The target was the L-ascorbate metabolism protein UlaG from Caldanaerobius, a member of the beta-lactamase superfamily.

Target sequence: MKIKHIAHACFYVEADGKRIVMDPFDSSMGFSMPELYADIVTSSHGHFDHNYIEGVKGDPEAVTTSGEHNVKGVDITGVQVFHDKEKGAKRGINNVYVFKGLEGINLCHMGDLGHILSFDDLQAIGPVDVLMLPVGGYFTIEPDEAVYVAKQINPKIVIPMHYMSENASKYEGYNLPIKPVEAFLDLIGDAQFMDELIISKDTLPEKMQVVVLKEQI

Starting minibinder: QFEYYRDRLRRARGSPRFLAAFRRILEELVDELIVEQFRRERGRDAIDLLVAKYRRLKEIIDEIMKEAEENNDTDEEFIDQAIEQIVEAV

This is the structural model for those sequences.
């Protein structure tokens, strides 16, 4: 399995002969998404920074709803949570997507999670090996809430996302008042920094590891 | 405070789905207590303690449910003791 962090909450994954794009964004973010080809695209919710599905090439099949999906032989569970602490009253719903058994790995993208997880949420998500987790705060869970969620799930790998990156900080049009990744790392502990993540079921770490991926923009 | 959860549990007694309702209501109580604790105390050390409390509370619920299943009957004293066990573990 190969995992690349494009920018913000957007990821590109190659697994089981499939190309998967998660939460594609448009240039209204202040920077441009590179040309991406996919067989499958997921979008956690209907915000501009997560739902630019038409920008993804290769005629992908889109998953934008909760519940169980089998898309081109890939099992995807959508778990409805909220983009706020008020059951969606301010920012609406957010779908967590769990890619089950993808090369034997359970991969989870939290989207713009706005609250800590309940027993029902955790049961519906199930076991997670690799977790893509918002850590920037403001419109998502705060850095300390993100540490709590990561430890609740107890994955093998945590990949921070949705934070103020060095690339975003250089772009004057980017005005989202979110925290840098260090706000999360200072609380959860040491991280490994990589350009891309290449893993298999047999190479997963024994204990939870934080991996910060270089943005591909 | 916990009167809401006690009343719900007492009203569920005699239902053919009581054990499922019992677990769910205890889990909702734990979810509320964790959110309240997080509001009061933040920071690295508070998070580690809260994670440990959550894991212990999950074990306590499993122990309570095992006892309830083995007895095939739960009275109001058992319900009150279950709530007290959870509240004291927070």
């Amino acid at each position: 399995m190969k995992i690349k962090h494009i920018a913000h909450a957007c990821f590109y994954v190659e697994a089981d002969g499939k190309r998967i794009v998660m939460d594609p964004f448009d240039s209204s973010m202040g920077f441009s998404m590179p040309e991406l080809y996919a067989d499958i695209v997921t979008s956690s919710h209907g915000h501009f920074d997560h739902n630019y599905i038409e920008g993804v090439k290769g005629d992908p099949e889109a998953v934008t709803t909760s519940g169980e999906h089998n898309v081109k032989g890939v099992d995807i569970t959508g778990v409805q949570v909220f983009h706020d602490k008020e059951k969606g009253a301010k920012r609406g719903i957010n779908n967590v997507y769990v890619f089950k058994g993808l090369e034997g790995i359970n991969l989870c993208h939290m989207g713009d999670l706005g609250h800590i997880l309940s027993f029902d949420d955790l049961q519906a998500i199930g076991p997670v090996d690799v977790l893509m987790l918002p850590v920037g705060g403001y419109f998502t869970i705060e850095p300390d809430e993100a540490v709590y969620v990561a430890k609740q799930i107890n994955p093998k790998i945590v990949i921070p996302m949705h934070y103020m990156s060095e690339n975003a900080s250089k772009y004057e049009g980017y005005n989202l008042p979110i925290k840098p990744v260090e706000a999360f790392l200072d609380l959860i502990g040491d991280a490994q920094f990589m350009d891309e993540l290449i893993i298999s079921k047999d190479t997963l770490p024994e204990k939870m590891q934080v991996v910060v991926l270089k943005e591909q923009i | 405070q916990f009167e809401y959860y006690r009343d719900r549990l007492r009203r569920a007694r005699g239902s053919p789905r009581f054990l499922a309702a019992f677990r769910r209501i205890l889990e909702e109580l734990v979810d509320e207590l964790i959110v309240e604790q997080f509001r009061r105390e933040r920071g690295r050390d508070a998070i580690d303690l809260l994670v440990a409390k959550y894991r212990r509370l999950k074990e306590i619920i499993d122990e309570i449910m095992k006892e309830a299943e083995e007895n095939n009957d739960t009275d109001e004293e058992f319900i009150d003791q279950a709530i007290e066990q959870i509240v004291e573990a927070v």

All structures and binding effects described here were computed, and none has been tested by experiment.

According to the model, Asp48Ser likely weakened binding a great deal. Asp48, on the binder's third helix, had formed a salt bridge with the target's Lys151, whereas the short, neutral serine found no lasting partner. The damage spread along the helix: Arg55 lost its hydrogen bond to the backbone of Lys151, and Tyr54 and Lys58 came away from the target's Leu122 and Phe119, respectively. This suggested that the salt bridge helped hold the whole helix in place. The starting sequence remained the working design.

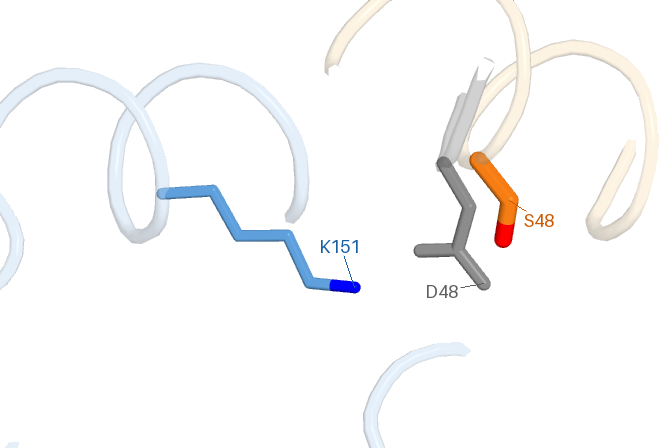
Asp48Ser beside the target's Lys151, with the old side chain in gray, the new one in orange and the target in blue. These views use one predicted model apiece and draw its polar contacts as dashes; a bond that most other predictions lack is treated as absent in the text.

When Arg24Lys was introduced into the working design, predicted binding held steady. Arg24, on the binder's second helix, had no persistent contact with the target, while the lysine formed a salt bridge with the target's Asp120. A new ion pair need not bring a net gain, perhaps because a flexible side chain gives up both mobility and bound water to make it. The swap was not kept.

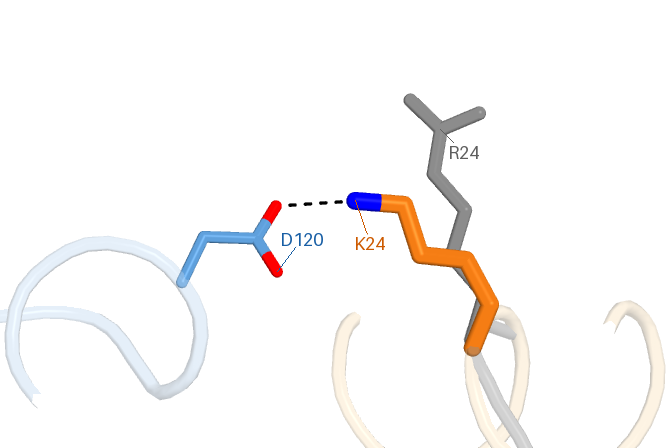
Arg24Lys with the target's Asp120.

For the Glu76Asp variant, the computed result was parity with the working design. Position 76 lay on the binder's fourth helix, and neither residue engaged the target in any sustained way. Shortening a side chain away from the interface while preserving its charge would be expected to matter little, and Glu76 stayed.

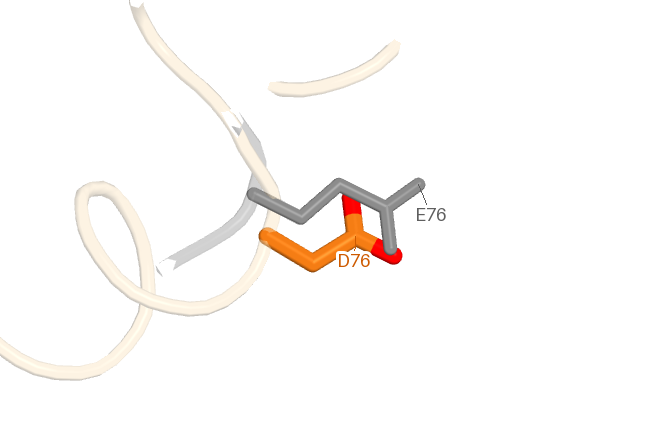
Glu76Asp, with no target residue near enough to be drawn.

In the Glu27Gln variant, predicted recognition of the target was about equal to that of the working design. Glu27, on the second helix, rested against the target's Phe119 with its negative charge close to that of Asp120. Glutamine preserved the contact with the ring and removed the like-charge pairing, but made no hydrogen bond to the aspartate. Relieving that repulsion was apparently not enough in itself, and the swap was set aside.

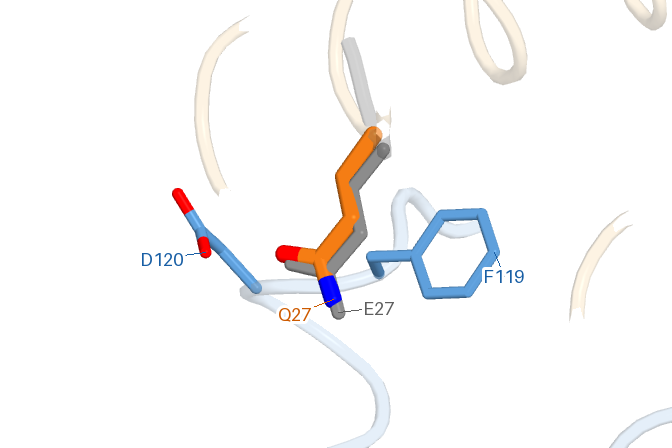
Glu27Gln with the target's Phe119 and Asp120.

The predicted effect of Val30Ala on binding was positive. Valine and alanine both touched the target's Phe119 from the second helix, but with the smaller residue in place, the binder's neighboring Asp31 also lay against that phenylalanine. Meanwhile, the binder's Ile34 loosened its contact with the target's Tyr148. Trimming the branched side chain may have let the helix settle more snugly around Phe119, and alanine is also the better helix former. This variant became the working design.

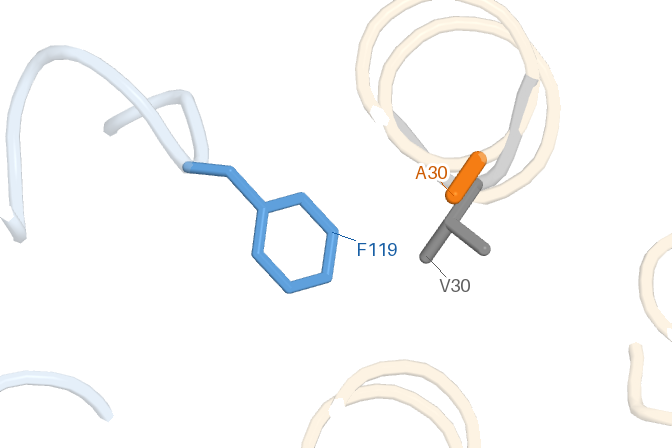
Val30Ala against the target's Phe119.

The model indicated that Arg42Asn likely diminished binding. From the loop between the binder's second and third helices, Arg42 had reached out to form a salt bridge with the target's Asp144. Asparagine, shorter and uncharged, only grazed that residue. The target is acidic here, with Glu142 and Glu145 close by, so a long, positively charged side chain was a natural match. Arg42 was retained.

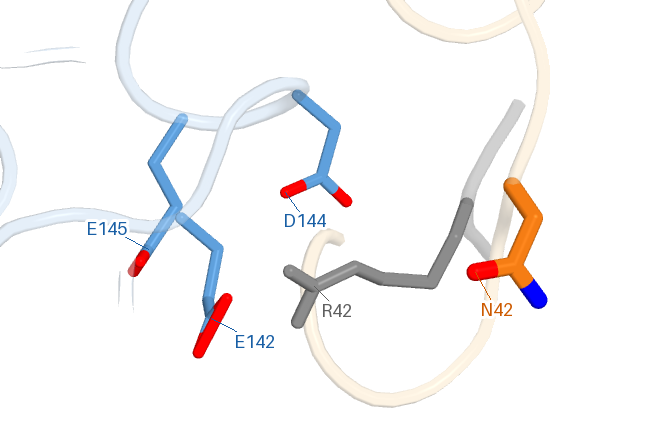
Arg42Asn near the target's Glu142, Asp144 and Glu145.

With Ile34Leu/Tyr54Ala introduced, modeled binding stayed about where it was. On the second helix, Ile34 had only brushed the target's Ile116 and Tyr148, and leucine made a firmer contact with Phe119. On the third, Tyr54 had leaned on the target's Phe119 and Leu122, while alanine was left with glancing contacts to Phe119 and Tyr148. The leucine may have made up for the missing ring, or the ring may have contributed less than its size implied; the paired swaps could not distinguish these readings. Neither was carried forward.

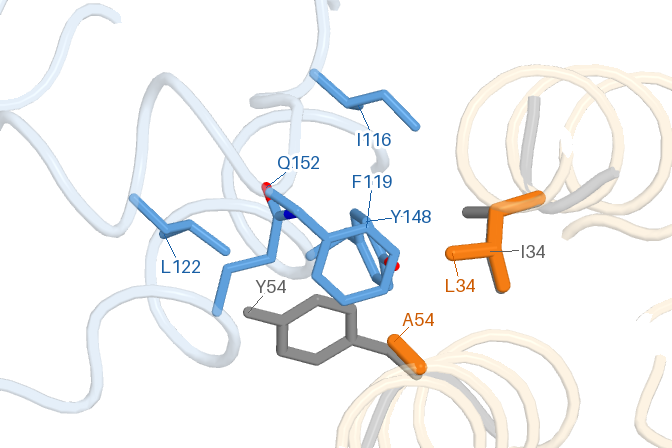
Ile34Leu/Tyr54Ala amid the target's Ile116, Phe119, Leu122, Tyr148 and Gln152.

For Phe38Arg/Ile47Asn, the prediction was a large loss of binding relative to the working design. Phe38, on the second helix, had nestled among the target's Ile116, Asp144, Glu145 and Tyr148, and Ile47, on the third, had covered Asp144, Val147 and Tyr148. After the swaps, the binder could no longer be placed on the target with confidence, so no new contacts could be read. Arginine might seem suited to the nearby acids, but the two original residues had formed a shared hydrophobic patch against Tyr148, and making both polar probably dismantled it. The share due to each swap was unknown, and both were rejected.

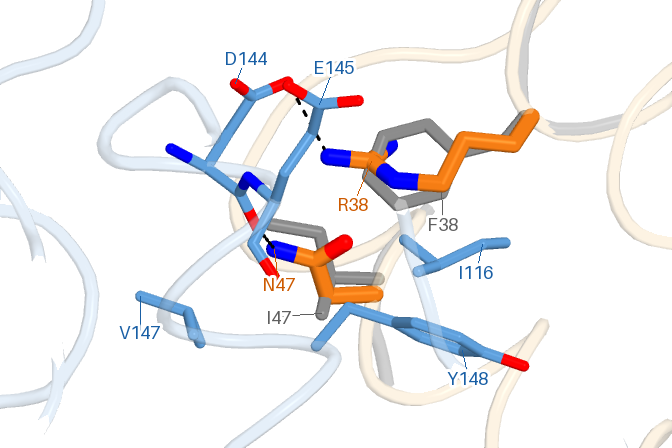
Phe38Arg/Ile47Asn with the target's Ile116, Asp144, Glu145, Val147 and Tyr148.

In the Glu27Phe/Asp48Tyr variant, computed recognition of the target was far poorer than in the working design. Phe27 touched the target's Phe119, as the glutamate had. Tyr48 lay along the target's Lys151 and hydrogen-bonded to the backbone of Leu187 and Ile188, but the salt bridge was gone. Elsewhere, the binder's Ile34 and Arg44 gained contacts with Tyr148 and Leu187, respectively, while Ala30 lost Phe119. Given the result with Asp48Ser, the missing charge pair was the likelier culprit, although crowding by Phe27 could have contributed. The added contacts did not compensate, and the variant was dropped.

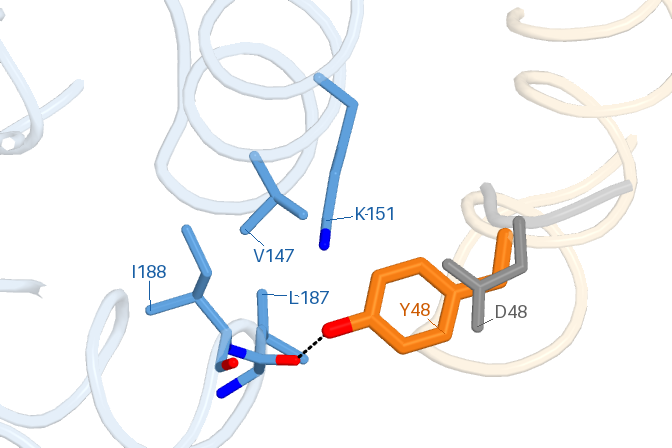
Asp48Tyr with the target's Val147, Lys151, Leu187 and Ile188.

Lys58Met had an essentially neutral effect on predicted binding. Lys58, farther along the third helix, met the target's Phe119, and methionine did the same. The contact therefore seemed to rely on the nonpolar length of the side chain more than on its charged tip. The working design kept its lysine.

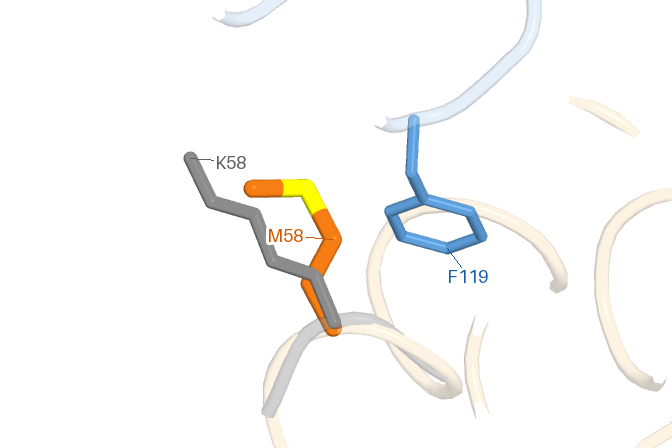
Lys58Met against the target's Phe119.

Judging from the model, Asp31Glu/Ile34Thr likely reduced binding sharply. Asp31 had sat against the target's Ser118 and Phe119 and hydrogen-bonded to the backbone of Phe119, and glutamate preserved all of this. Thr34 skimmed Tyr148 but lacked isoleucine's faint contact with Ile116. The binder even gained a hydrogen bond from Tyr54 to the Phe119 backbone and a contact between Arg44 and the target's Leu187. These contacts did not explain so large a loss. The longer acid may have been strained, or the polar threonine poorly suited to its hydrophobic surroundings, and neither was adopted.

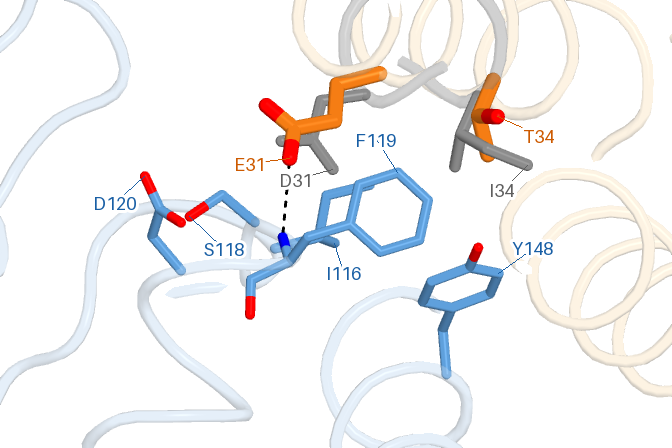
Asp31Glu/Ile34Thr with the target's Ile116, Ser118, Phe119, Asp120 and Tyr148.

When Ala30Met/Tyr54Leu was put into the working design, predicted binding declined steeply. Met30 still touched the target's Phe119, but Leu54 gave up the tyrosine's contacts with Phe119 and Leu122 and only just reached Tyr148 and Gln152. Although the binder's Ile34 regained Tyr148, Asp31 lost its close fit against Phe119, Phe38 parted from Ile116, and Arg55 lost its hydrogen bond to the Lys151 backbone. Since alanine had been favored over valine at position 30, and Tyr54 had once been removed without net cost, a bulky methionine wedging the surfaces apart was a plausible explanation. The leucine could not be cleared, however, and both swaps were discarded.

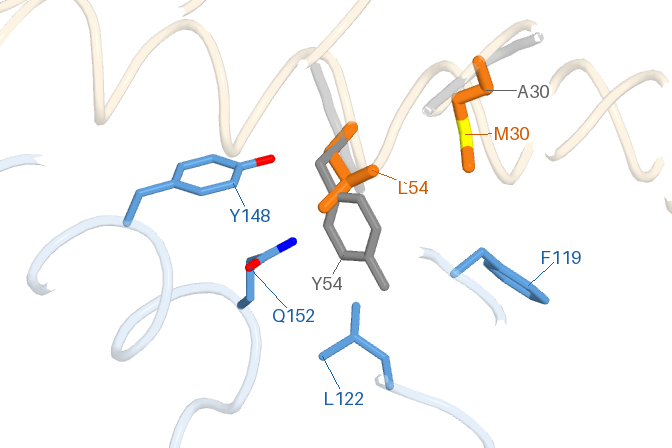
Ala30Met/Tyr54Leu with the target's Phe119, Leu122, Tyr148 and Gln152.

The Asp31Asn/Asp48His variant showed a large loss in computed binding against the working design. Asn31 stayed beside the target's Ser118 but lost both the contact with Phe119 and the hydrogen bond to its backbone. A carboxylate is a stronger acceptor for a backbone NH than an amide is, which may account for the difference. His48 made only marginal contact with the target's Lys151, with no salt bridge, and a renewed contact between the binder's Ile34 and Tyr148 did not offset these losses. Either swap could have been costly, though the outcome matched the other replacements of Asp48. Both aspartates stayed.

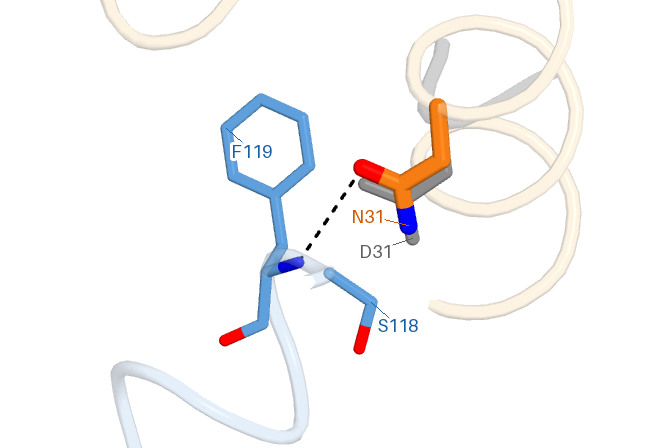
Asp31Asn beside the target's Ser118 and Phe119.

In the Arg42Ile variant, recognition of the target was predicted to be much poorer than in the working design. The loop again lost its salt bridge, with isoleucine scarcely reaching the target's Asp144, though the binder's Arg44 picked up a contact with Leu187. Both replacements of Arg42 thus pointed to the value of its charge and reach. Isoleucine may have cost more than asparagine because it put a greasy, branched side chain beside acidic groups that prefer water or a polar partner. It was not kept.

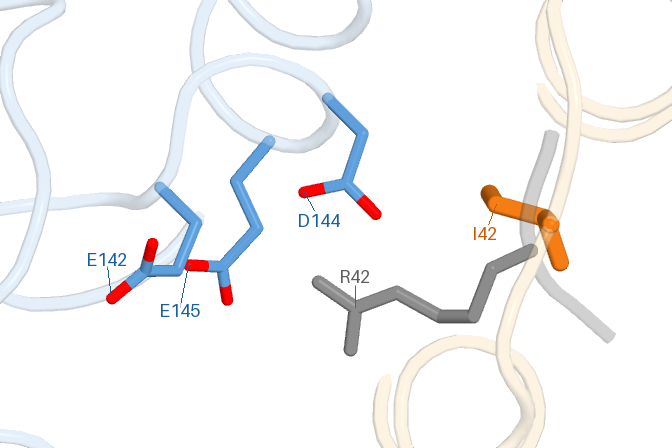
Arg42Ile near the target's Glu142, Asp144 and Glu145.

The effect of Arg24Lys/Glu27Asn on modeled binding was favorable. Lys24 this time made only passing contact with the target's Asp120, like the arginine it replaced. Asn27 maintained the contact with the target's Phe119 and exchanged glutamate's like-charge approach to Asp120 for a hydrogen bond. The binder's Ile34 also moved onto Phe119, while Asp31 eased off that residue but kept its backbone hydrogen bond. Glutamine had removed the charge without making the new bond, so the shorter amide may have been better placed. Asparagine was never tried alone, however, and lysine had been neutral only in an earlier background, so the gain belonged to the pair. Together they entered the working design.

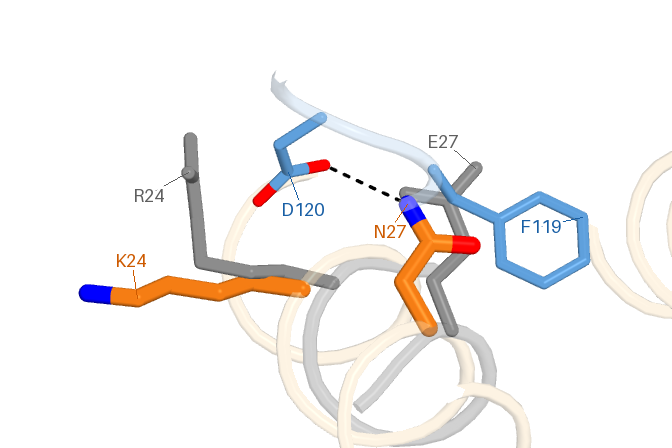
Arg24Lys/Glu27Asn with the target's Phe119 and Asp120.

By the model's estimate, Lys58Arg likely made little difference to binding. Arginine lay against the target's Phe119 just as lysine had, while the binder's Ile34 lost its contact with that residue. As with methionine, a long side chain seemed to serve here regardless of the group at its end. The swap was not taken up.

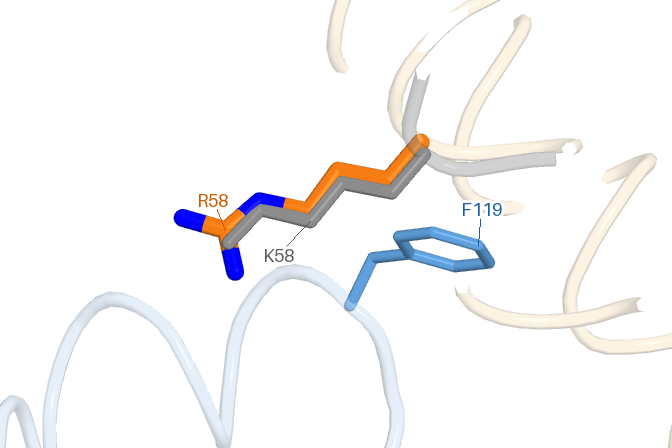
Lys58Arg against the target's Phe119.

The best design overall therefore carried Arg24Lys/Glu27Asn/Val30Ala. It was predicted to bind better than the starting sequence, and its interface was modeled with confidence.

Final minibinder: QFEYYRDRLRRARGSPRFLAAFRKILNELADELIVEQFRRERGRDAIDLLVAKYRRLKEIIDEIMKEAEENNDTDEEFIDQAIEQIVEAV

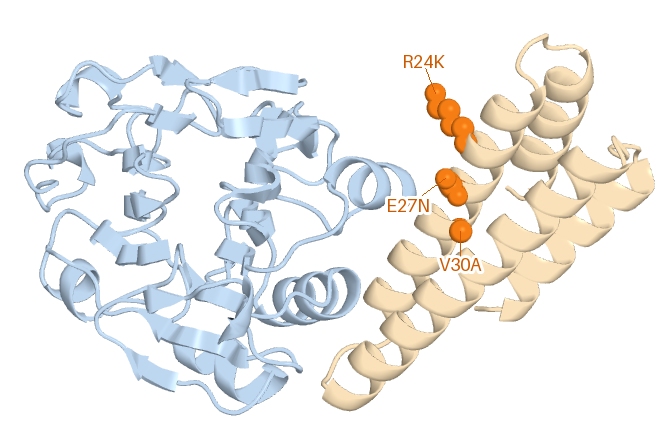
The final complex, with the target in pale blue, the binder in pale orange and the side chains that differ from the start as orange spheres.

Taken together, the predictions favored a binder that laid two helices across the target's Phe119 and Tyr148 and secured them with complementary charges. The clearest preferences were for an acid at binder position 48, paired with the target's Lys151, and a long basic residue at 42, paired with Asp144. Around Tyr148, they favored keeping the hydrophobic Phe38 and Ile47, which were tested only together. The binder's Val35, Leu50 and Val51 extended this nonpolar surface but were never varied.

Near the target's Phe119, the preferred arrangement was a small residue at binder position 30 and, in the company of Lys24, a short neutral amide at 27 that could hydrogen-bond to Asp120. More tentatively, it included aspartate at 31 for the backbone hydrogen bond and a hydrophobic residue at 34. Position 58 accepted each long side chain tried, and Tyr54 could be spared in one combination. The changes to avoid were breaking the salt bridge to Lys151 or Asp144, making the hydrophobic patch polar and, probably, adding bulk at position 30, since extra contacts elsewhere did not rescue the predicted binding of such variants.